This site posed the problem of gripping a greasy patch surrounded by acid: valine, leucine and tyrosine side chains lay among aspartates and glutamates, which are costly to bury without a polar partner. The target was an IS200-like transposase from Pseudomonadota, possibly a single domain of it, and the binder was an antibody Fv.

Target: MARLPRIVIPGHPHHITQRGNRRSRVFFDEGDYVLYVDLLSEAALKFGTEIWSYCLMPNHVHLIAVPSDKNGLRETFADAAILAISMHT

Starting design: VH: QVQLVESGGGLVQPGRSLRLSCAASGFTFESSIMHWVRQVPGKGLEWVSGIINGRGRTVYADFVKGRFTIARDNAKNSLFLQMNSLRAEDTALYYCAKASFDVSTMRLYMDVWGQGTTVTVSS VL: AIQMTQSPSSLSASVGDRVTITCRTSQTIDSFLNWYQQKPGKAPKLLIYDASTLQSGVPSRFSGSGYGTDFTLTISSLQPEDFATYFCQQYNIRRLAFGQGTKVEIK

Backbone model:
Amino acid sequence: MARLPRIVIPGHPHHITQRGNRRSRVFFDEGDYVLYVDLLSEAALKFGTEIWSYCLMPNHVHLIAVPSDKNGLRETFADAAILAISMHT
Amino acid sequence: QVQLVESGGGLVQPGRSLRLSCAASGFTFESSIMHWVRQVPGKGLEWVSGIINGRGRTVYADFVKGRFTIARDNAKNSLFLQMNSLRAEDTALYYCAKASFDVSTMRLYMDVWGQGTTVTVSS
Amino acid sequence: AIQMTQSPSSLSASVGDRVTITCRTSQTIDSFLNWYQQKPGKAPKLLIYDASTLQSGVPSRFSGSGYGTDFTLTISSLQPEDFATYFCQQYNIRRLAFGQGTKVEIK
């Protein structure tokens, strides 16, 4: 699940975290990271969000994201790429 | 050294089936990202299919429409493409390719290719 | 699928020339763009990924640039071994496409 900032300022960078339930491992191989990046890139394009940086770890991710409107982060991360990866394990 | 060797190509009639194989060596195959790419004269390179993680998740180009199935056999270090309902436009040189992921850029590329195996679909 | 158009389709050049090849996409692909070289009878060889990152072992005369929809491969001083066909590739794991190729021939 994604942990989003309480206050969203369009056009400004925000720190996003997503982690597995009970800190469980979500990424088991290279293909899992790749699928996450692809799914997130697709959602980010759809909702006008830029991803400035990724930090991918086996059980969570840290991102810097820049939304184009107040709802952009919620909409981008509602497609829940990390949950989709977990379902493929 | 990393190597991919395709086999199983040949001449077949439209509507028939053919199974391509790709023998892999020199890397950890079972978790690798693998693709089939074909080269059709006049169109250049065309992606066909991929198997994208160690648990067998697959992706296909739209033109495949259920006719082809990609599979891997980790015990044999082999990738397969089952091609059914073959058409004249499937005539091509078929490459097996291995992708790598660079975590510093978060980007994919196909860094190892086989020599290809030729499929000809003709009456 | 994303349409990728390379320009020119072919060109003739002399050893030492600066060669520029462009790749244009039908929609933005960020920097998910790779360049490959293919010589007759051989498989493609990776040159550049992430639009501008040079693959290990590729000579520094090759460079890439671009973002979004417009990308460029440049050979700063063409060498005899550089006469080949060059392909751009958009690569997200679930979707990928190649350009039609640009053939570089000796003048």
């Amino acid at each position: 699940m994604a942990r989003l900032p309480r206050i969203v300022i369009p056009g400004h960078p925000h720190h996003i975290t997503q982690r597995g339930n009970r800190r469980s491992r979500v990424f088991f191989d290279e293909g899992d990271y790749v699928l996450y990046v692809d799914l997130l890139s697709e959602a980010a394009l759809k909702f006008g969000t830029e991803i400035w940086s990724y930090c991918l770890m086996p059980n969570h991710v840290h991102l810097i994201a820049v939304p184009s409107d107040k709802n952009g982060l919620r909409e981008t991360f509602a497609d829940a790429a990390i949950l989709a990866i977990s379902m493929h394990t | 050294q990393v190597q991919l060797v395709e086999s199983g190509g040949g001449l077949v009639q439209p509507g028939r089936s053919l199974r391509l194989s790709c023998a892999a060596s020199g890397f950890t195959f079972e978790s690798s990202i693998m693709h089939w790419v074909r080269q059709v004269p006049g169109k250049g390179l065309e992606w066909v299919s991929g198997i994208i993680n160690g648990r067998g998740r697959t992706v296909y180009a739209d033109f495949v429409k259920g006719r082809f199935t990609i599979a891997r056999d980790n015990a044999k270090n082999s990738l397969f493409l089952q091609m059914n309902s073959l058409r004249a436009e499937d005539t091509a040189l078929y490459y097996c390719a291995k992708a790598s992921f660079d975590v510093s850029t978060m980007r994919l590329y196909m860094d190892v290719w086989g020599q290809g195996t030729t499929v000809t679909v003709s009456s | 699928a994303i349409q990728m158009t390379q320009s020119p389709s072919s060109l003739s050049a002399s050893v030492g020339d600066r060669v520029t090849i462009t790749c244009r996409t039908s929609q933005t692909i960020d920097s998910f763009l790779n360049w490959y070289q293919q010589k007759p009878g051989k498989a493609p060889k990776l040159l550049i990924y992430d639009a501008s990152t040079l693959q290990s072992g590729v000579p520094s005369r090759f460079s890439g640039s671009g973002y979004g929809t417009d990308f460029t491969l440049t050979i700063s001083s063409l060498q005899p071994e550089d006469f080949a066909t060059y392909f751009c590739q958009q690569y997200n794991i679930r979707r990928l496409a190649f350009g039609q190729g640009t053939k570089v021939e000796i003048k």

Numbering runs sequentially along each chain, without an antibody scheme. Every structure and effect on binding came from a predictive model, and none was measured.

## Variant 1

With heavy-chain Gly54 to Ser and light-chain Phe32 to Tyr, the variant was a weaker predicted binder than the starting design. Gly54's backbone had hydrogen-bonded to target Asp29, and Phe32 had rested on target Val37 and Ser41. Serine may have strained the loop, or tyrosine buried a hydroxyl, but no reliable pose emerged.

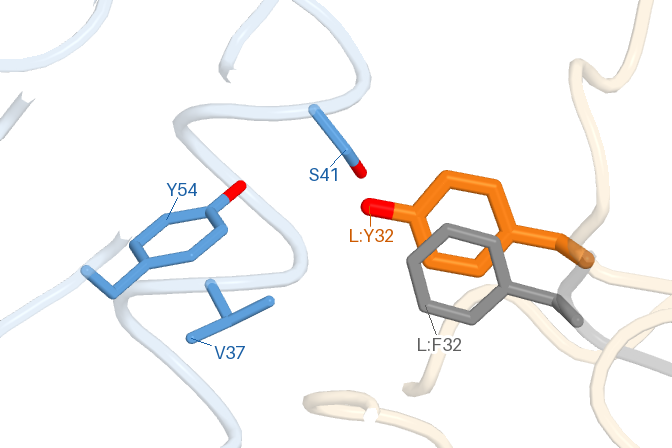
Light-chain Phe32 to Tyr near target Val37, Ser41 and Tyr54, with old side chains gray, new ones orange and target residues blue. Throughout, dashed lines are the polar contacts of just the one model drawn; a bond that most other predictions lack is treated as absent in the text.

## Variant 2

After heavy-chain Ile52 to Lys and Arg55 to Val, with light-chain Thr28 to Asn and Arg94 to Leu, modelled binding moved sharply downward. The pose was uncertain. Arg55 had formed salt bridges with target Asp29 and Asp32, and Arg94 with target Asp38 and Glu42, pairings that neutral replacements could not supply.

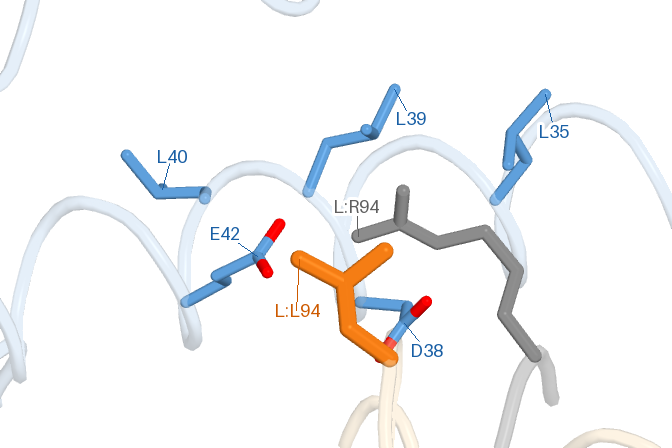
Light-chain Arg94 to Leu, overlaid on the earlier pose, near target Leu35, Asp38 and Glu42.

## Variant 3

With heavy-chain Ile33 to Asn, Ser100 to Arg and Leu108 to Met, predicted binding went down steeply. Ile33 and Leu108 had both covered target Val34, while Ser100 had no steady contact. No dependable pose resulted, though polar asparagine seemed a poor cover for valine.

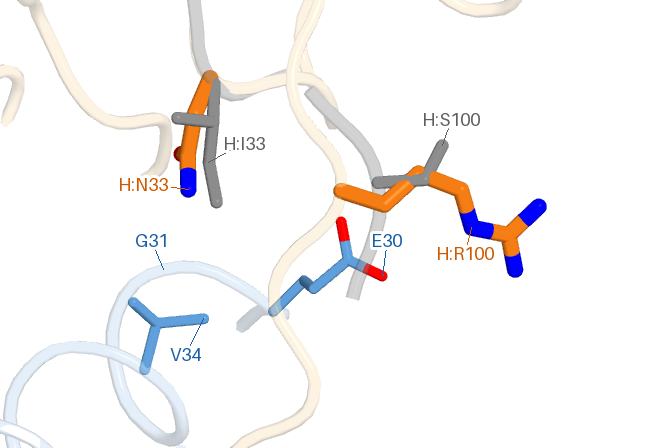
Heavy-chain Ile33 to Asn and Ser100 to Arg, overlaid on the earlier pose, near target Gly31 and Val34.

## Variant 4

The model placed heavy-chain Ile52 to Leu and Met106 to Leu, with light-chain Phe32 to Arg and Leu96 to Phe, below the running best. Met106 had lain against target Val37, Tyr54 and Leu56. Arginine at light-chain 32 may have brought charge to that nonpolar patch, but the new arrangement was unresolved.

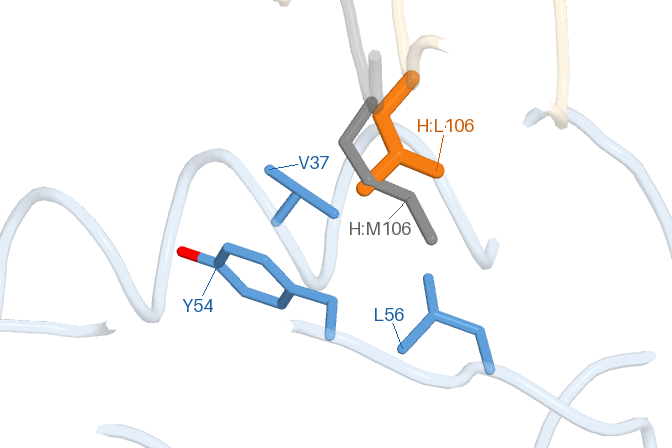
Heavy-chain Met106 to Leu near target Val37, Tyr54 and Leu56.

## Variant 5

For predicted binding, heavy-chain Arg55 to His, Ser100 to Arg and Met106 to Leu, with light-chain Phe32 to Ala, were strongly detrimental. The model found no trustworthy pose. Mostly neutral histidine probably weakened the pairing with target Asp29 and Asp32, and alanine offered target Val37 little surface.

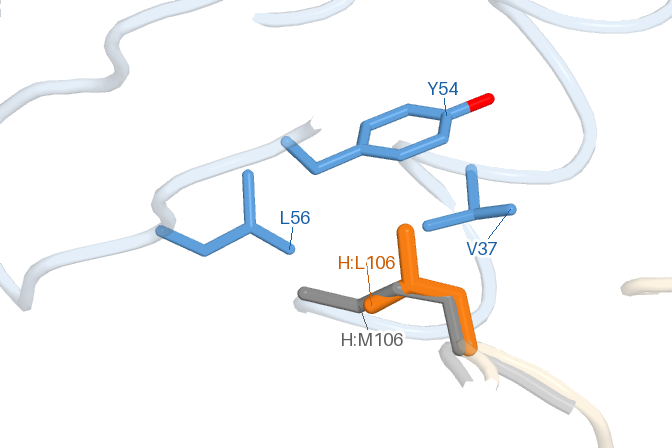
Heavy-chain Met106 to Leu, overlaid on the earlier pose, near target Val37, Tyr54 and Leu56.

## Variant 6

Heavy-chain Asn53 to Phe, Gly54 to Gln, Ser100 to Val and Phe101 to Ile made a much weaker predicted binder. Asn53 and Gly54 had sat close to target Gly31 and Asp29, where bulk may not fit, and Phe101 had covered target Glu30 and Val34. The new contacts could not be established.

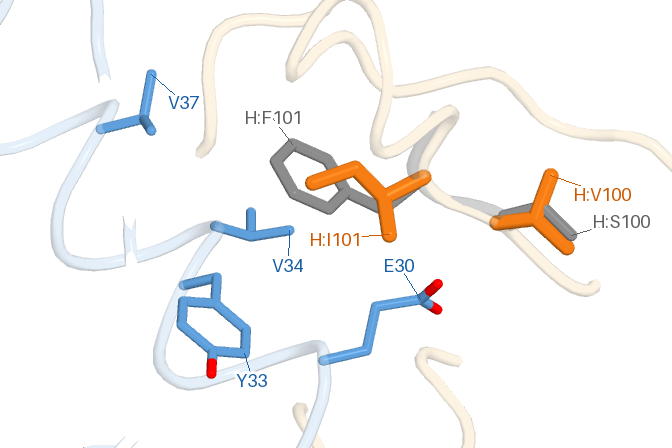
Heavy-chain Phe101 to Ile and Ser100 to Val, overlaid on the earlier pose, near target Glu30 and Val34.

## Variant 7

After heavy-chain Arg57 to His and Met106 to Val, with light-chain Asn92 to His, modelled binding moved upward. His57 kept the contact with target Leu35, and Val106 those with target Val37, Tyr54 and Leu56. His92 only grazed target Asp38, which asparagine had leaned on. Heavy-chain Asn53 gained a hydrogen bond to target Asp32, perhaps because the shorter side chains let the loops settle. This became the running best.

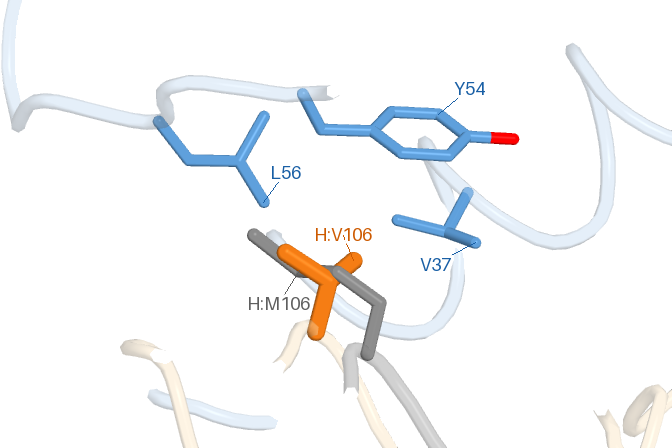
Heavy-chain Met106 to Val near target Val37, Tyr54 and Leu56.

## Variant 8

With heavy-chain Ser31 to Tyr, Ile33 to Asn, Arg55 to Leu and Phe101 to Met, predicted binding fell steeply. No reliable pose remained. Leucine could not reproduce Arg55's salt bridge to target Asp32, and tyrosine may have crowded target Asp29, which Ser31 had touched.

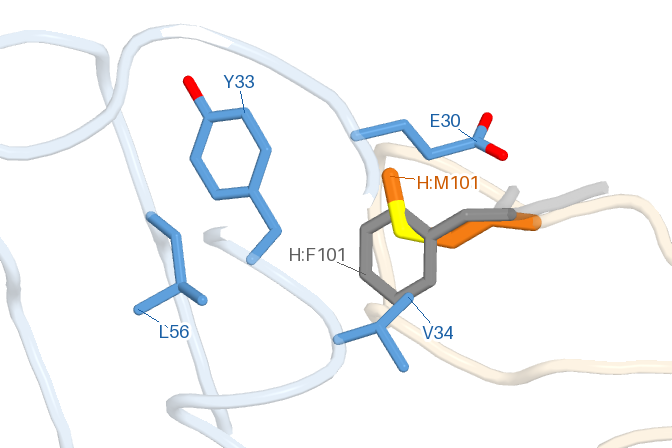
Heavy-chain Phe101 to Met near target Glu30, Tyr33, Val34 and Leu56.

## Variant 9

The model placed heavy-chain Ile33 to Asn, with light-chain Phe32 to Ile and Arg95 to Tyr, far below the running best. The pose was undetermined. Arg95 had been marginal, so suspicion fell on Ile33's packing against target Glu30 and Gly31, and Phe32's against target Val37.

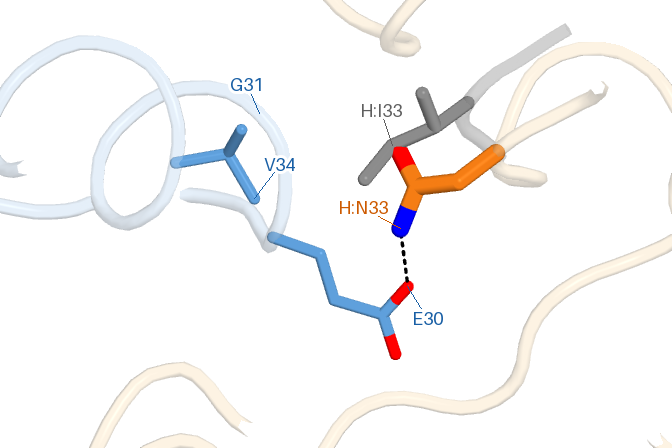
Heavy-chain Ile33 to Asn near target Glu30, Gly31 and Val34.

## Variant 10

For predicted binding, heavy-chain Phe101 to Met and Val103 to Ile, with light-chain Ile93 to Leu, were detrimental. Met101 still met target Glu30, Tyr33 and Val34, but both heavy-chain positions lost target Leu56. Leu93 gained a backbone hydrogen bond to target Asp38 and left Val34. The lost nonpolar packing apparently outweighed that bond.

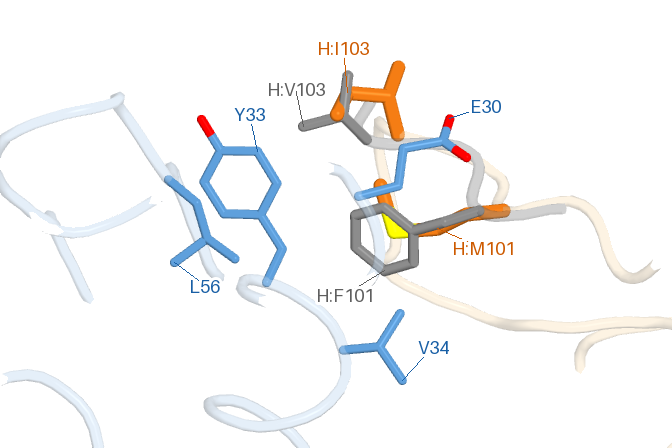
Heavy-chain Phe101 to Met and Val103 to Ile near target Tyr33, Val34 and Leu56.

## Variant 11

Heavy-chain Ile52 to Glu and Asn53 to Gln, with light-chain His92 to Leu and Ile93 to Gly, gave a far weaker predicted binder. The model settled on no pose. Glutamate near target Asp29 and Asp32 was probably repelled, glutamine may have overshot Asn53's hydrogen bond, and glycine removed Ile93's cover over target Val34.

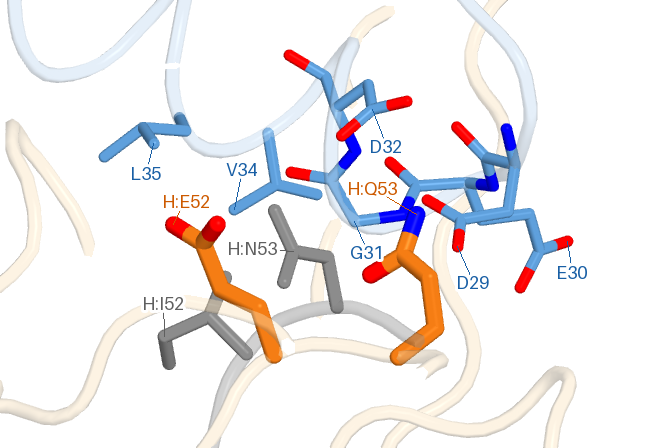
Heavy-chain Asn53 to Gln and Ile52 to Glu, overlaid on the earlier pose, near target Asp29, Gly31 and Asp32.

## Variant 12

After light-chain His92 to Phe and Leu96 to Arg, modelled binding moved upward. Where histidine had skimmed the surface, Phe92 lay against target Val34, Val37 and Asp38. Arg96 turned a position without steady contact into a salt bridge with Asp38. Light-chain Gln27 also reached target Leu45, and Phe32 target Tyr54. Ring and charge plausibly suited this mixed surface, though their shares were inseparable. Both were carried forward.

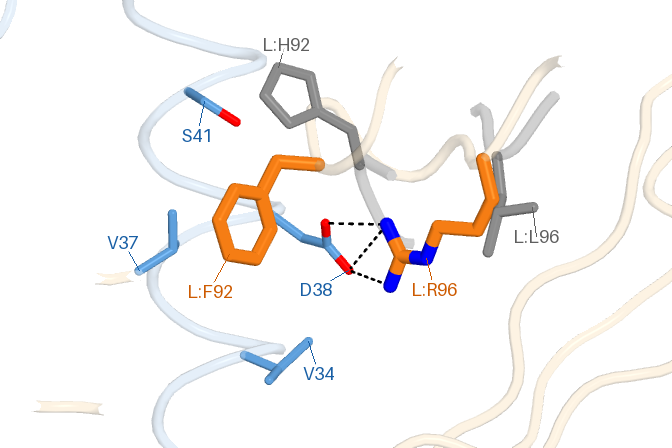
Light-chain His92 to Phe and Leu96 to Arg near target Val34, Val37 and Asp38.

## Variant 13

With heavy-chain His57 to Phe and Val103 to Trp, plus light-chain Gln27 to Trp, predicted binding dropped sharply. Phe57 kept target Leu35, but Trp103 traded target Leu56 for Glu30, and Trp27 lost target Leu45. Heavy-chain Val106 came off target Val37, and light-chain Phe92 off target Val34, suggesting that the large rings shifted the fit.

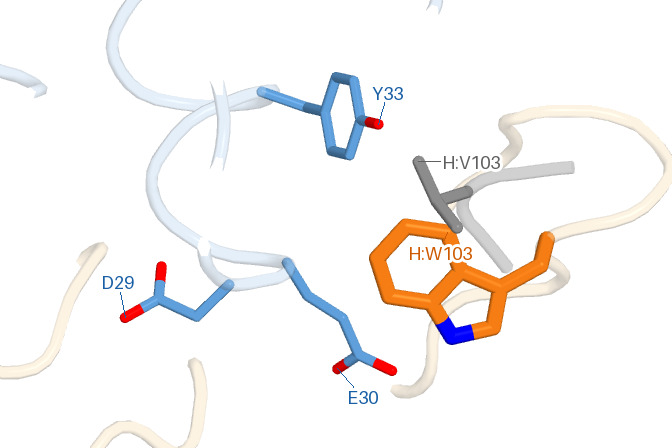
Heavy-chain Val103 to Trp, with the old binder overlaid on the new pose, near target Glu30 and Tyr33.

## Variant 14

The model placed heavy-chain Ile52 to Pro, with light-chain Asp30 to Glu and Ile93 to Phe, far below the running best. Glu30 gained hydrogen bonds to target Ile51 and Tyr54, and Phe93 kept isoleucine's contacts. However, Pro52 lost target Val34 and scarcely reached target Gly31, which heavy-chain Ile33 and Asn53 also left. Proline may have distorted that loop.

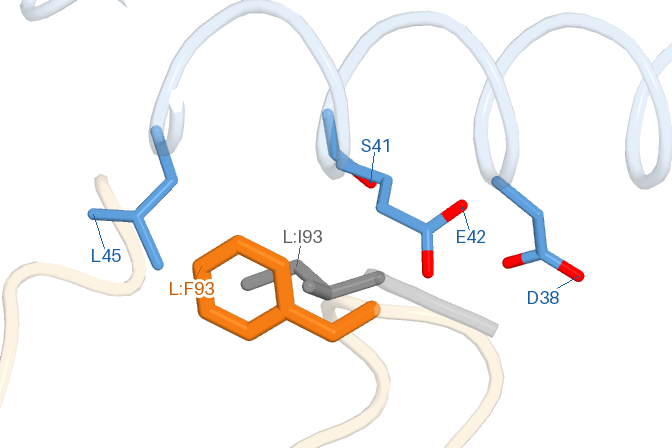
Light-chain Ile93 to Phe near target Ser41, Glu42 and Leu45.

## Variant 15

For predicted binding, heavy-chain Ser32 to Ala and Arg107 to His, with light-chain Arg94 to Lys and Arg95 to Gln, were beneficial. Of these positions only 94 steadily touched the target, where lysine stayed against Asp38 but lost arginine's backbone hydrogen bond and its salt bridge to Glu42. Light-chain Phe92 left target Val34 and Val37 for Ser41, gaining a backbone hydrogen bond. The contacts did not explain the improvement. This became the running best.

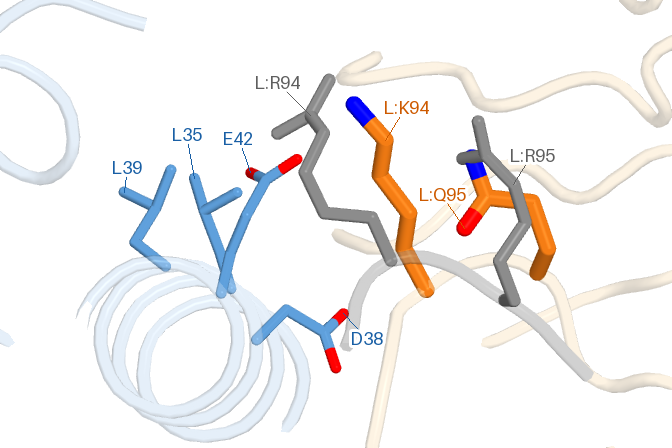
Light-chain Arg94 to Lys and Arg95 to Gln near target Asp38 and Glu42.

## Variant 16

Heavy-chain Arg55 to Tyr and Val106 to Arg produced a much weaker predicted binder. Arg55 had only brushed target Phe28, and tyrosine met target His88 instead. Arg106 kept target Tyr54 but lost Val37, while light-chain Phe32 lost Tyr54. A long, charged side chain probably disrupted this nonpolar patch.

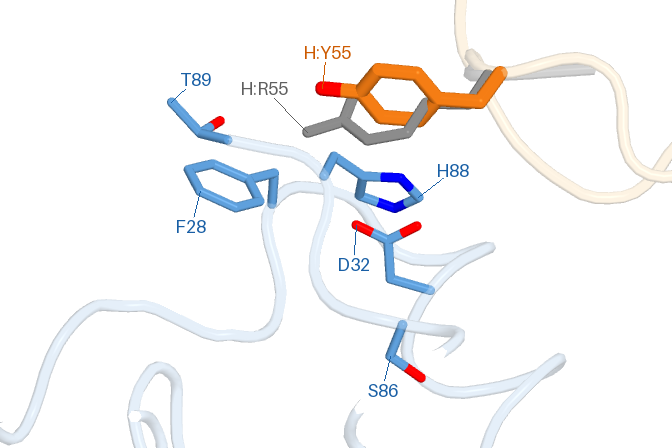
Heavy-chain Arg55 to Tyr near target Phe28, Asp32 and His88.

## What the predictions favored

The best design was variant 15, which included the substitutions of variants 7 and 12. Its interface was confidently modelled, and its predicted binding far exceeded the starting design's.

Final design: VH: QVQLVESGGGLVQPGRSLRLSCAASGFTFESAIMHWVRQVPGKGLEWVSGIINGRGHTVYADFVKGRFTIARDNAKNSLFLQMNSLRAEDTALYYCAKASFDVSTVHLYMDVWGQGTTVTVSS VL: AIQMTQSPSSLSASVGDRVTITCRTSQTIDSFLNWYQQKPGKAPKLLIYDASTLQSGVPSRFSGSGYGTDFTLTISSLQPEDFATYFCQQYFIKQRAFGQGTKVEIK

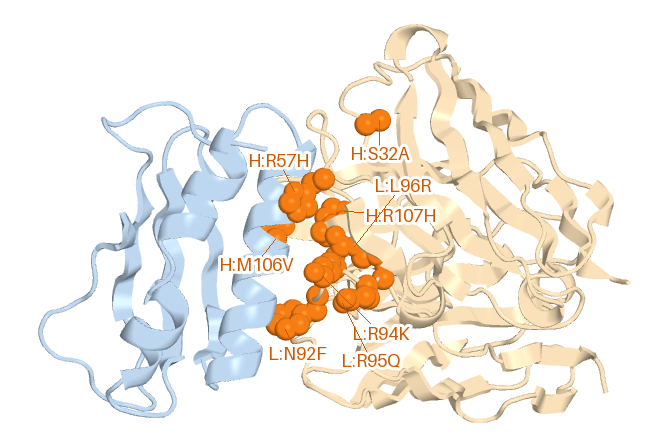
The final complex, with the target pale blue, the binder pale orange and side chains that differ from the start as orange spheres.

No substitution was tested alone, so these preferences remained inferences. The predictions favored nonpolar cover over target Tyr33, Val34, Val37, Tyr54 and Leu56, from heavy-chain Phe101, Val103, Val106 and Leu108 and light-chain Phe32. Around target Gly31 they favored aliphatic heavy-chain Ile33 and Ile52, with compact Asn53 and Gly54 hydrogen-bonding to target Asp32 and Asp29. On the light chain they favored an aromatic ring at 92 against target Ser41, and positive side chains at 94 and 96 beside target Asp38.

Combinations that put charge into the nonpolar patch, tryptophan at its edges, asparagine at heavy-chain 33, or glutamate or proline at heavy-chain 52 were disfavored. So was every variant that replaced heavy-chain Arg55, although that residue made little contact in the final model.